Target, a DUF4261 domain-containing protein: MNCVGNELPTLRLLNDLKTDWGIVGRIEQQDSSYILTIGEYILTIGEFLCAIALMPAPIPNGEAVQRTKGNYYCPNTVAAAEAHKAHLMVTVMNQAENSEVAGMSLYSKIVSGCLKQENATSVYTSGTVYTADFYQKVAKEYLPNNEIPIMIWVYIGLGQNEQGNQLYTSGMAKFGKDEMEILNSKINMGTLHASLSSMCSYIISSGLVLKDGETIGFSAEQKWQISHSKSVYAPSEFSLKIDIQ

Starting minibinder, 71 residues: SYALYRVFFFLKDKEGEIIRPKFSFETDSSNEAYKNQNIEFKKKVAKYVAEKNNMKIIRQELKVGNKIEEL

Predicted complex (target, then binder):
Amino acid sequence: MNCVGNELPTLRLLNDLKTDWGIVGRIEQQDSSYILTIGEYILTIGEFLCAIALMPAPIPNGEAVQRTKGNYYCPNTVAAAEAHKAHLMVTVMNQAENSEVAGMSLYSKIVSGCLKQENATSVYTSGTVYTADFYQKVAKEYLPNNEIPIMIWVYIGLGQNEQGNQLYTSGMAKFGKDEMEILNSKINMGTLHASLSSMCSYIISSGLVLKDGETIGFSAEQKWQISHSKSVYAPSEFSLKIDIQ
Amino acid sequence: SYALYRVFFFLKDKEGEIIRPKFSFETDSSNEAYKNQNIEFKKKVAKYVAEKNNMKIIRQELKVGNKIEEL
């Protein structure tokens, strides 16, 4: 998470987590870091722990500024990313199998609480920078209903060249899934973005594993071929190609 | 360019059971300094968890693509 004042979250964070999400936890402070334990979570099966650390310096070497480019949900984040002087690092730890969705849900709830703090303007997560208002709005819309807030969990990069529209994912790896690409498509970019977003949400929620040579679609008439090959744009060595022409 | 990375910690309790806690975080960075900051933060969290639960960290791994190295 990126952009906060020079203070760790206070007891207000615990109150906001309870009020907004029904989460009950405790904070143990260690140096410039908080350890937030949620509910009766200790390191056992199904246990979660959140750590929050104040870094009294900018995110190194302009990483956040670089990642503001291409955020079509939040086009006005560059100034905040350039101006920030400190940031919070937030992580969630657990040991349970198949807990990636639960862990990311807790992460987003905690980040939403941190973004309520004074001087918190934005968050660098999921390969891009979101405004505090956008991130909190999407989290509140999706998480209470156990829905996948794909817009804040997975970045979909958009591009265009002479061969057509280019799309890639960044963030499927958090869920143990392959990154995905749509290459050289003549289909409308809005349609491609909606289709890829829906596929990502379905794969994350269902646990579906797509393999080379399979097909996917949302109707009997949509049979898009899947191939596994070297990435062109996605931040992985290999990715799944969805053939949508 | 960005690289996918993950950090794994293997903890052993007093009865010899091995636990591998997971972290929920982004898995790519274009910046070596930011990547290293994230790794050090996770090491600190893993150390806290091990001490709090009377466990020992017996192995720490960084996975980048298909390559695994000991931290």
């Amino acid at each position: 998470m990126n952009c906060v004042g020079n203070e760790l979250p206070t007891l207000r964070l615990l109150n906001d987590l309870k009020t907004d999400w029904g989460i009950v936890g405790r904070i143990e402070q260690q140096d410039s870091s908080y350890i937030l334990t949620i509910g009766e979570y200790i390191l056992t099966i199904g246990e979660f722990l959140c750590a929050i650390a104040l870094m009294p310096a900018p995110i190194p070497n302009g990483e956040a500024v670089q990642r503001t480019k291409g955020n079509y949900y939040c086009p006005n984040t560059v100034a905040a990313a350039e101006a920030h002087k400190a940031h919070l690092m937030v992580t969630v730890m657990n040991q349970a199998e198949n807990s990636e969705v639960a862990g990311m849900s807790l992460y987003s709830k905690i980040v939403s609480g941190c973004l309520k703090q004074e001087n918190a303007t934005s968050v660098y997560t999921s390969g891009t920078v979101y405004t505090a208002d956008f991130y909190q709005k999407v989290a509140k819309e999706y998480l209470p209903n156990n829905e996948i807030p794909i817009m804040i969990w997975v970045y979909i990069g958009l591009g265009q060249n002479e061969q057509g529209n280019q799309l890639y994912t960044s963030g499927m790896a958090k869920f143990g899934k392959d990154e995905m690409e749509i290459l050289n498509s003549k289909i409308n970019m809005g349609t491609l973005h909606a289709s890829l977003s829906s596929m990502c949400s379905y794969i994350i929620s269902s646990g579906l594993v797509l393999k080379d040579g399979e097909t996917i679609g949302f109707s009997a008439e949509q049979k898009w071929q899947i191939s596994h090959s070297k990435s062109v744009y996605a931040p992985s060595e290999f990715s799944l190609k969805i053939d949508i022409q | 360019s960005y690289a996918l990375y993950r950090v794994f910690f293997f903890l052993k309790d007093k009865e010899g059971e091995i636990i591998r806690p997971k972290f929920s975080f982004e898995t790519d960075s274009s910046n070596e300094a930011y990547k290293n900051q994230n790794i050090e933060f996770k090491k600190k969290v893993a150390k806290y968890v091990a001490e709090k639960n009377n466990m020992k960290i017996i192995r720490q791994e960084l996975k980048v693509g298909n390559k695994i190295e000991e931290l």

The binder's first helix lies across a sheet of the target that includes A51, A53, M89 and T91, with its near end beside the target's P60 loop. The binder's second strand runs along target M93 and N94, and its first strand reaches target R67 and A173. All structures and effects described here come from computation, with no experimental measurement. Each design is made from, and compared with, the reference: the best design so far, initially the starting sequence.

## Design 1: F23Y

Problem: Binder F23, on the second strand, rests against target T91 and M93. What does adding a hydroxyl with F23Y do?

Solution: The mutation is predicted to be beneficial and enters the reference. Y23 keeps only the M93 contact, while binder Y2 and R6 gain hydrogen bonds to the target backbone at G127 and A173. The benefit may therefore be indirect.

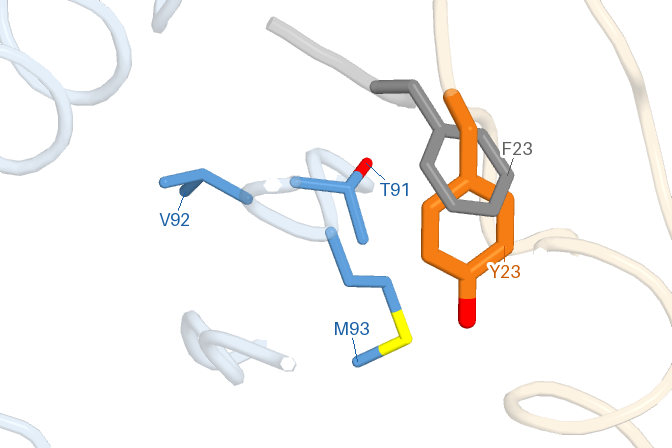
F23Y, with the old side chain gray, the new one orange, and target T91, V92 and M93 blue. Only one of the repeated predictions is pictured each time, with dashes for its possible hydrogen bonds; the text follows the consensus of the predictions, so the two can differ.

## Design 2: P21I+Q37R+M55A

Problem: Binder P21 touches target M93, and helix residue Q37 meets target M55, H87 and M89. The binder's own M55, in a loop, has no steady partner. How does P21I+Q37R+M55A fare?

Solution: The set is predicted to be neutral, so the reference stays. I21 still touches M93, and the longer R37 also reaches target P60 and the P58 backbone. Extra contacts need not bring an advantage.

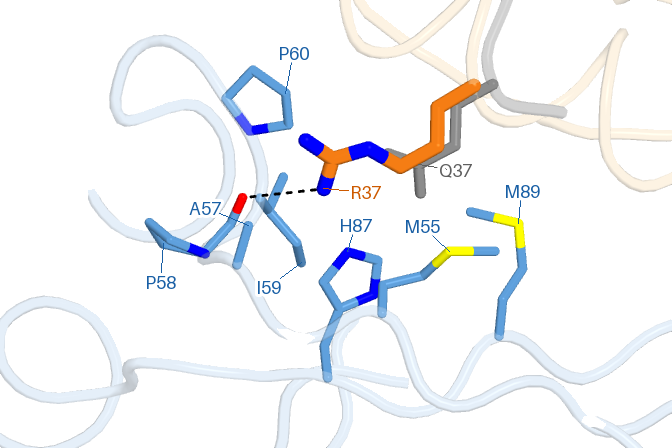
Q37R among target M55, P58, P60, H87 and M89.

## Design 3: Y23F+Y34L

Problem: Binder Y23 contacts target M93, and Y34, early in the helix, leans on target I59 and P60. What follows from Y23F+Y34L?

Solution: The calculation strongly disfavors the pair. Both positions keep their partners, and L34 adds target E63. Leucine may fill this space less well than a flat ring, but its effect cannot be separated from the reversal at 23.

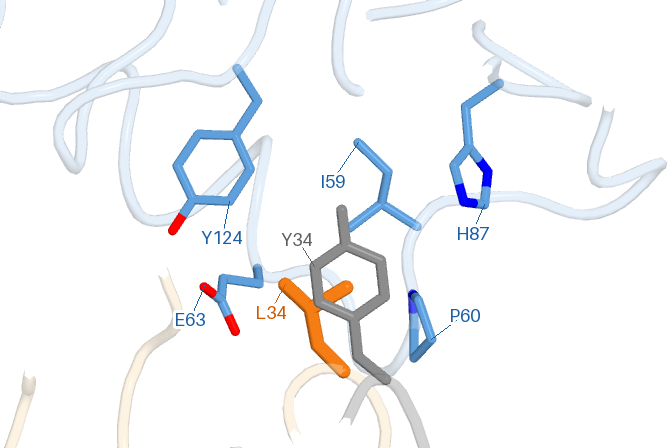
Y34L beside target I59, P60, E63 and Y124.

## Design 4: N38V

Problem: In the binder's helix, N38 sits against target M89. How does nonpolar N38V compare?

Solution: By the model, this design is less likely to bind. V38 still meets M89, while binder L4 loses target K174. Valine branches close to the backbone, which may fit this helical position awkwardly.

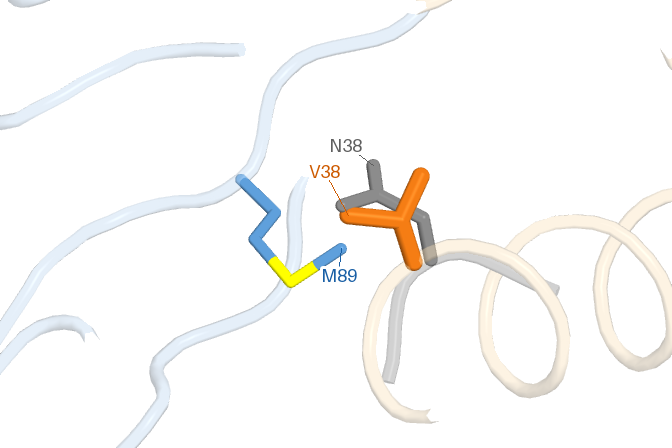
N38V next to target M89.

## Design 5: P21I+K22R+N66D

Problem: On the binder's second strand, P21 touches target M93, and K22 pairs backbones with target N94 and forms a salt bridge to E100. Binder loop residue N66 has no lasting contact. What does P21I+K22R+N66D do?

Solution: The calculation favors it, and all three mutations join the reference. I21 adds target Q95. R22 retains lysine's contacts and adds hydrogen bonds to target S99 and the Q95 and A96 backbones. Arginine's several donors plausibly suit this loop, offsetting D66's approach to the like-charged target E237, though no mutation is tested alone.

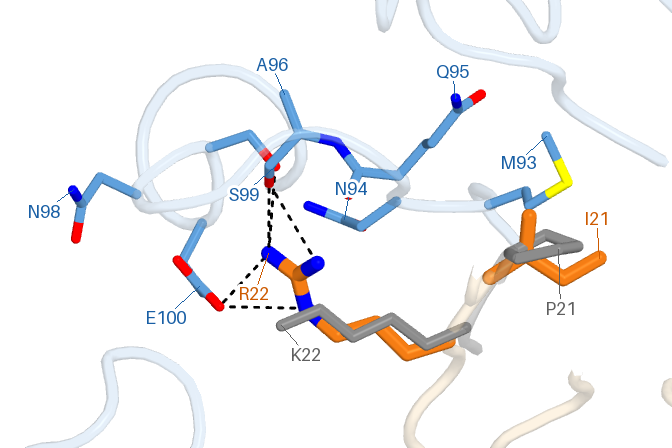
K22R and P21I along target M93, N94, Q95, A96, S99 and E100.

## Design 6: N31I

Problem: Binder loop residue N31 hydrogen-bonds to target N61, E63 and the P60 backbone. What happens with N31I?

Solution: The mutation is predicted to be deleterious. I31 merely rests on N61. Its hydrocarbon side chain cannot form hydrogen bonds, and losing that network is the likely cost.

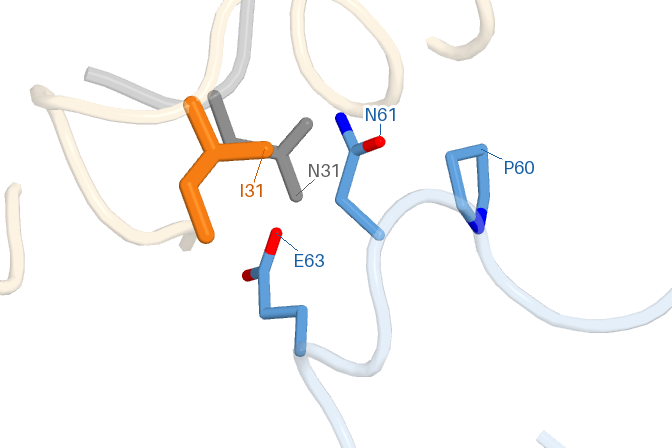
N31I facing target P60, N61 and E63.

## Design 7: Y2N

Problem: Binder Y2, on the first strand, lies against target R67 and G127 and bonds to the latter's backbone. How does the smaller Y2N behave?

Solution: The model sees little difference, and the reference is unchanged. Asparagine hydrogen-bonds to target S170 instead, and binder Y34 gains target M89 and Y124, perhaps compensating for the missing ring.

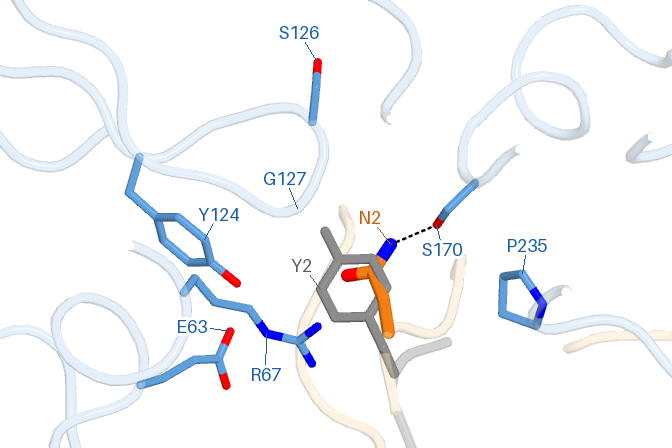
Y2N near target R67, G127 and S170.

## Design 8: Y2D+A33W+N38I

Problem: Binder Y2 meets target R67 and G127, while helix residues A33 and N38 touch target P60 and M89 respectively. What is the effect of Y2D+A33W+N38I?

Solution: The design is much less likely to bind, by the model. D2 forms a salt bridge with R67 but nears the negative target E63, W33 adds target L36, and I38 only grazes M89. The binder shifts, and R22 loses its backbone pairing with target N94. Charge, bulk or branching could each contribute.

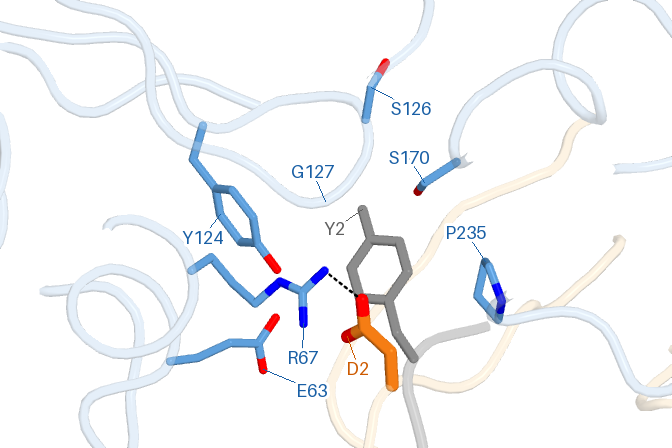
Y2D with target E63, R67 and G127.

## Design 9: Y2H+T27K+N53M

Problem: Binder Y2 contacts target R67 and G127, strand residue T27 hydrogen-bonds to target E63, and helix residue N53 touches target L43. How does Y2H+T27K+N53M compare?

Solution: It is disfavored by the calculation. H2 keeps both neighbors and bonds to target R67 and S170, but K27 scarcely reaches E63 and M53 leaves L43. The losses at 27 and 53 may outweigh histidine's new bonds.

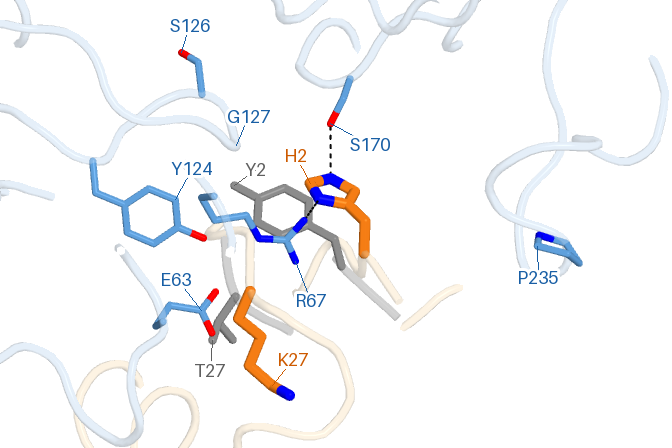
Y2H and T27K near target E63, R67, G127 and S170.

## Design 10: D28Y+N38V

Problem: Binder D28 ends the second strand and bonds through its backbone to target E63, while binder N38 touches target M89. What does D28Y+N38V give?

Solution: The predicted effect is neutral, and neither mutation is kept. The binder repositions, with Y28 against target E63, Q66 and R67 and hydrogen-bonded to R67. V38 stays on M89. Since N38V alone is disfavored in an earlier reference, tyrosine may be offsetting it.

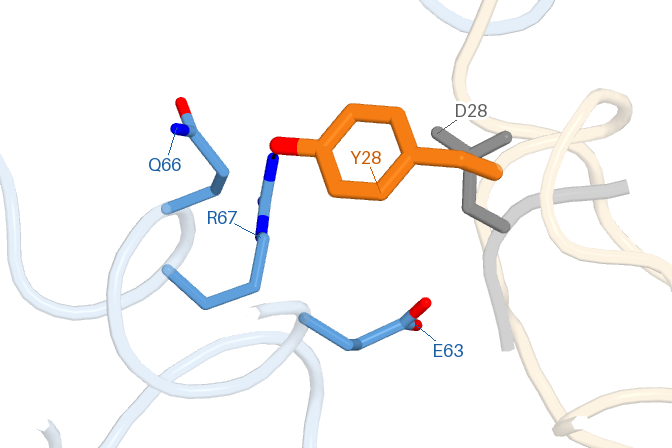
D28Y alongside target E63, Q66 and R67.

## Design 11: R20A+F41S

Problem: Binder strand residue R20 only brushes target N94 and Q95, whereas F41, mid-helix, covers target A51, I52, A53, M89 and T91. What comes of R20A+F41S?

Solution: The pair is predicted to be neutral, leaving the reference in place. Both small replacements make only glancing contact. Binder F9 gains target M93 and binder K42 bonds to target T91, but the contacts do not really explain why losing the ring is tolerated.

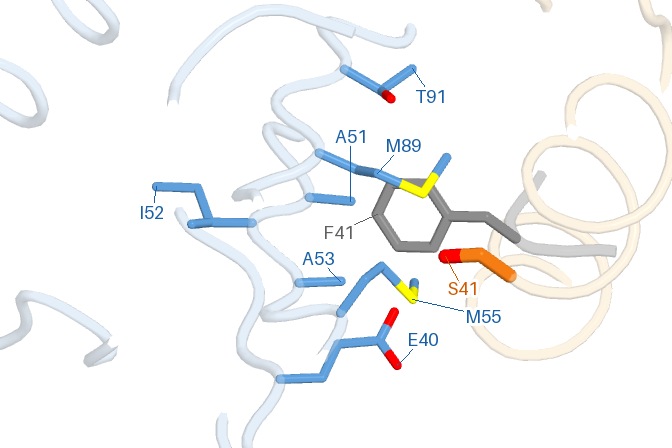
F41S over target A51, I52, A53, M89 and T91.

## Design 12: L4G+R20L+V49E

Problem: Binder L4, on the first strand, touches target A173 and K174. Binder R20 skims target N94 and Q95, and helix residue V49 meets target L43 and M93. How does L4G+R20L+V49E fare?

Solution: Binding becomes less likely, by the model. G4 hardly reaches A173, L20 remains peripheral, and E49 touches target L49 instead. Binder R22 also loses target S99 and E100. Removing a side chain and placing charge among nonpolar residues are both plausible costs.

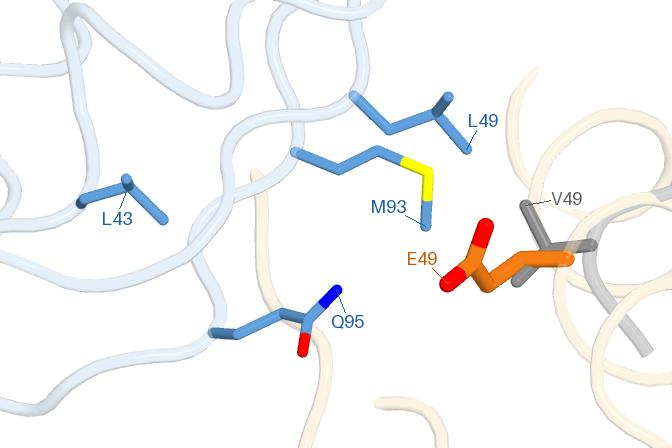
V49E amid target L43, L49, M93 and Q95.

## Design 13: I19L+Y34F+F41H

Problem: Binder strand residue I19 touches target L43. Binder Y34 bonds to target N2 and contacts I59, P60 and E63, while binder F41 covers the sheet around target A53. What does I19L+Y34F+F41H do?

Solution: The combination is predicted to be deleterious. L19 loses L43, F34 adds target Y124 but cannot make the hydrogen bond, and H41 trades target I52 and T91 for M55. Given the tolerance of serine at 41, histidine is not necessarily the cause.

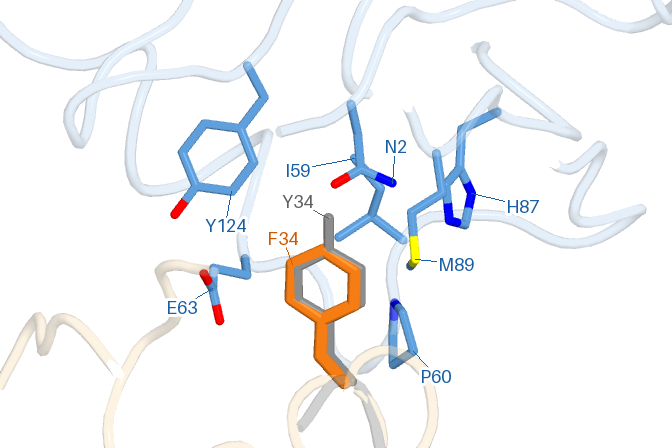
Y34F among target N2, I59, P60, E63 and Y124.

## Design 14: Y2L+Y23F

Problem: Binder Y2 rests on target R67 and G127, bonding to the G127 backbone, and binder Y23 lies along target T91, V92 and M93. What happens with Y2L+Y23F?

Solution: The pair is favored by the calculation and becomes part of the reference. L2 and F23 keep those neighbors without the hydrogen bond, and binder D66 no longer sits close to target E237. Nonpolar contact seems sufficient here. Tyrosine's earlier advantage at 23 may depend on context or be outweighed by the change at 2.

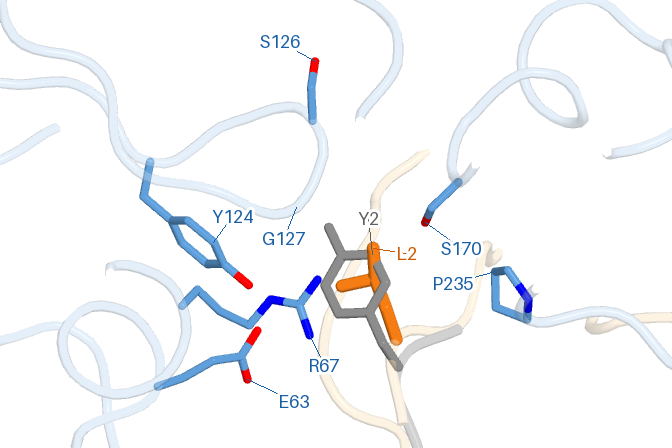
Y2L beside target R67 and G127.

## Design 15: R6M+A33W

Problem: Binder R6, on the first strand, hydrogen-bonds to the backbone of target A173, and binder A33 touches target P60. How does R6M+A33W compare?

Solution: The predicted effect is strongly deleterious. M6 has no stable partner, W33 stays on P60, and binder R22 loses its bond to target S99. Either the missing arginine or tryptophan's bulk could be responsible.

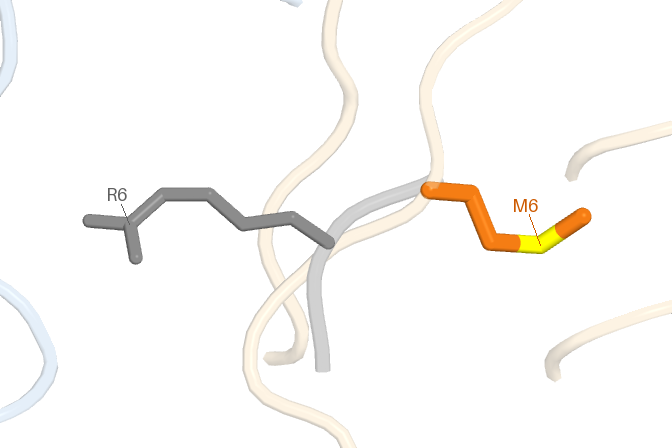
R6M, with the old binder overlaid on the new pose and no target residue close enough to draw.

## Design 16: R6L+Y48M+V49M

Problem: Binder R6 bonds to target A173. Late in the helix, Y48 bonds to target E28 and touches Q30, I35 and L49, while binder V49 meets target I42 and M93. What follows from R6L+Y48M+V49M?

Solution: The model makes binding far less likely. The binder moves, L6 has no steady contact, M48 retains only Q30 and I35, and M49 lies against target M93, N94 and Q95. The lost hydrogen bonds at 6 and 48 may both matter.

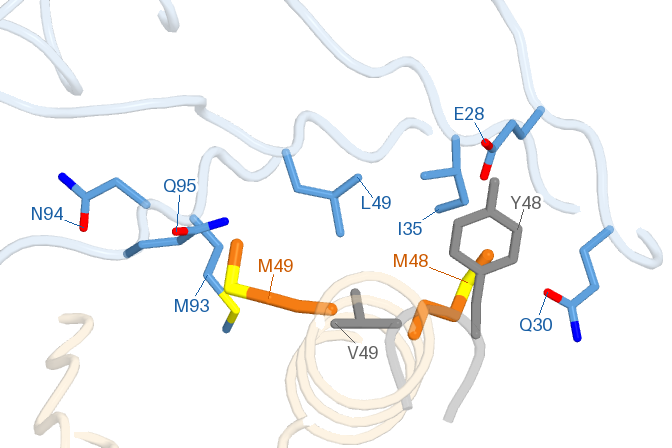
Y48M and V49M near target E28, Q30, I35, L49 and M93.

## Design 17: E26Y

Problem: Binder E26, on the second strand, forms a salt bridge with target K174. What does the uncharged E26Y do?

Solution: The calculation disfavors it. Y26 touches target S126, G171 and K174 and bonds to E179 and the G171 and A173 backbones. However, the salt bridge goes, and binder R6 loses its own bond to A173. Tyrosine may displace interactions more useful than those it adds.

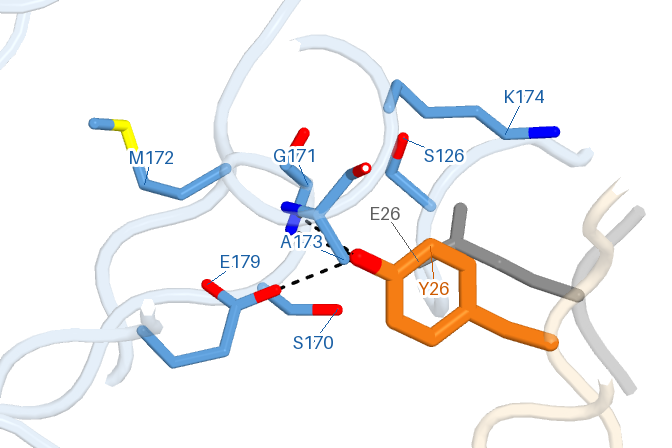
E26Y among target S126, G171, A173, K174 and E179.

## Design 18: R6L

Problem: Binder R6 donates a hydrogen bond to the backbone of target A173. What is the effect of R6L alone?

Solution: It is predicted to be strongly deleterious. L6 makes no lasting contact, the binder shifts, and its R20 loses a salt bridge to target E97. Arginine probably helps hold the binder in position, and its loss could account for much of the outcome in designs 15 and 16.

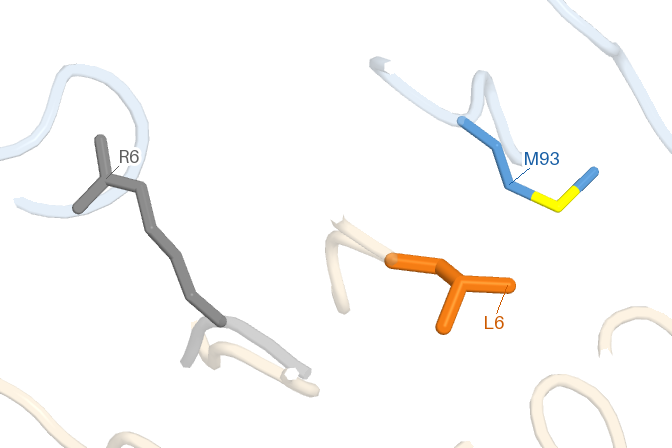
R6L with target M93, the old binder overlaid on the new pose.

## What the target wants

The best overall is design 14, which differs from the start by Y2L+P21I+K22R+N66D and is far more likely to bind, by the model, with a confidently predicted interface.

Final sequence: SLALYRVFFFLKDKEGEIIRIRFSFETDSSNEAYKNQNIEFKKKVAKYVAEKNNMKIIRQELKVGDKIEEL

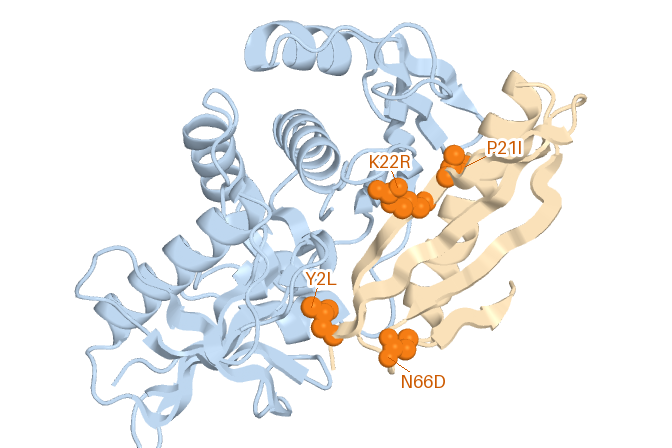
The final complex, with the target pale blue, the binder pale orange and side chains that differ from the start as orange spheres.

The predictions favor well-placed polar side chains around a nonpolar center. Single mutations give the clearest support to binder R6 at the target A173 backbone, binder E26 opposite target K174, and binder N31 at the target P60 loop. Arginine at 22, reaching target Q95 to E100, is favored as part of a set with I21 and D66.

For packing, the predictions favor leucine at binder position 2 together with phenylalanine at 23, where tyrosine also serves. They support keeping binder L4, a small A33, aromatic Y34 and Y48, and nonpolar V49, though only through combined mutations. Binder F41 covers much of the target sheet yet appears replaceable.

The calculations argue most strongly against removing R6. They also disfavor nonpolar isoleucine at 31, tyrosine in place of the charge at 26, valine alone at 38, and both combinations with tryptophan at 33.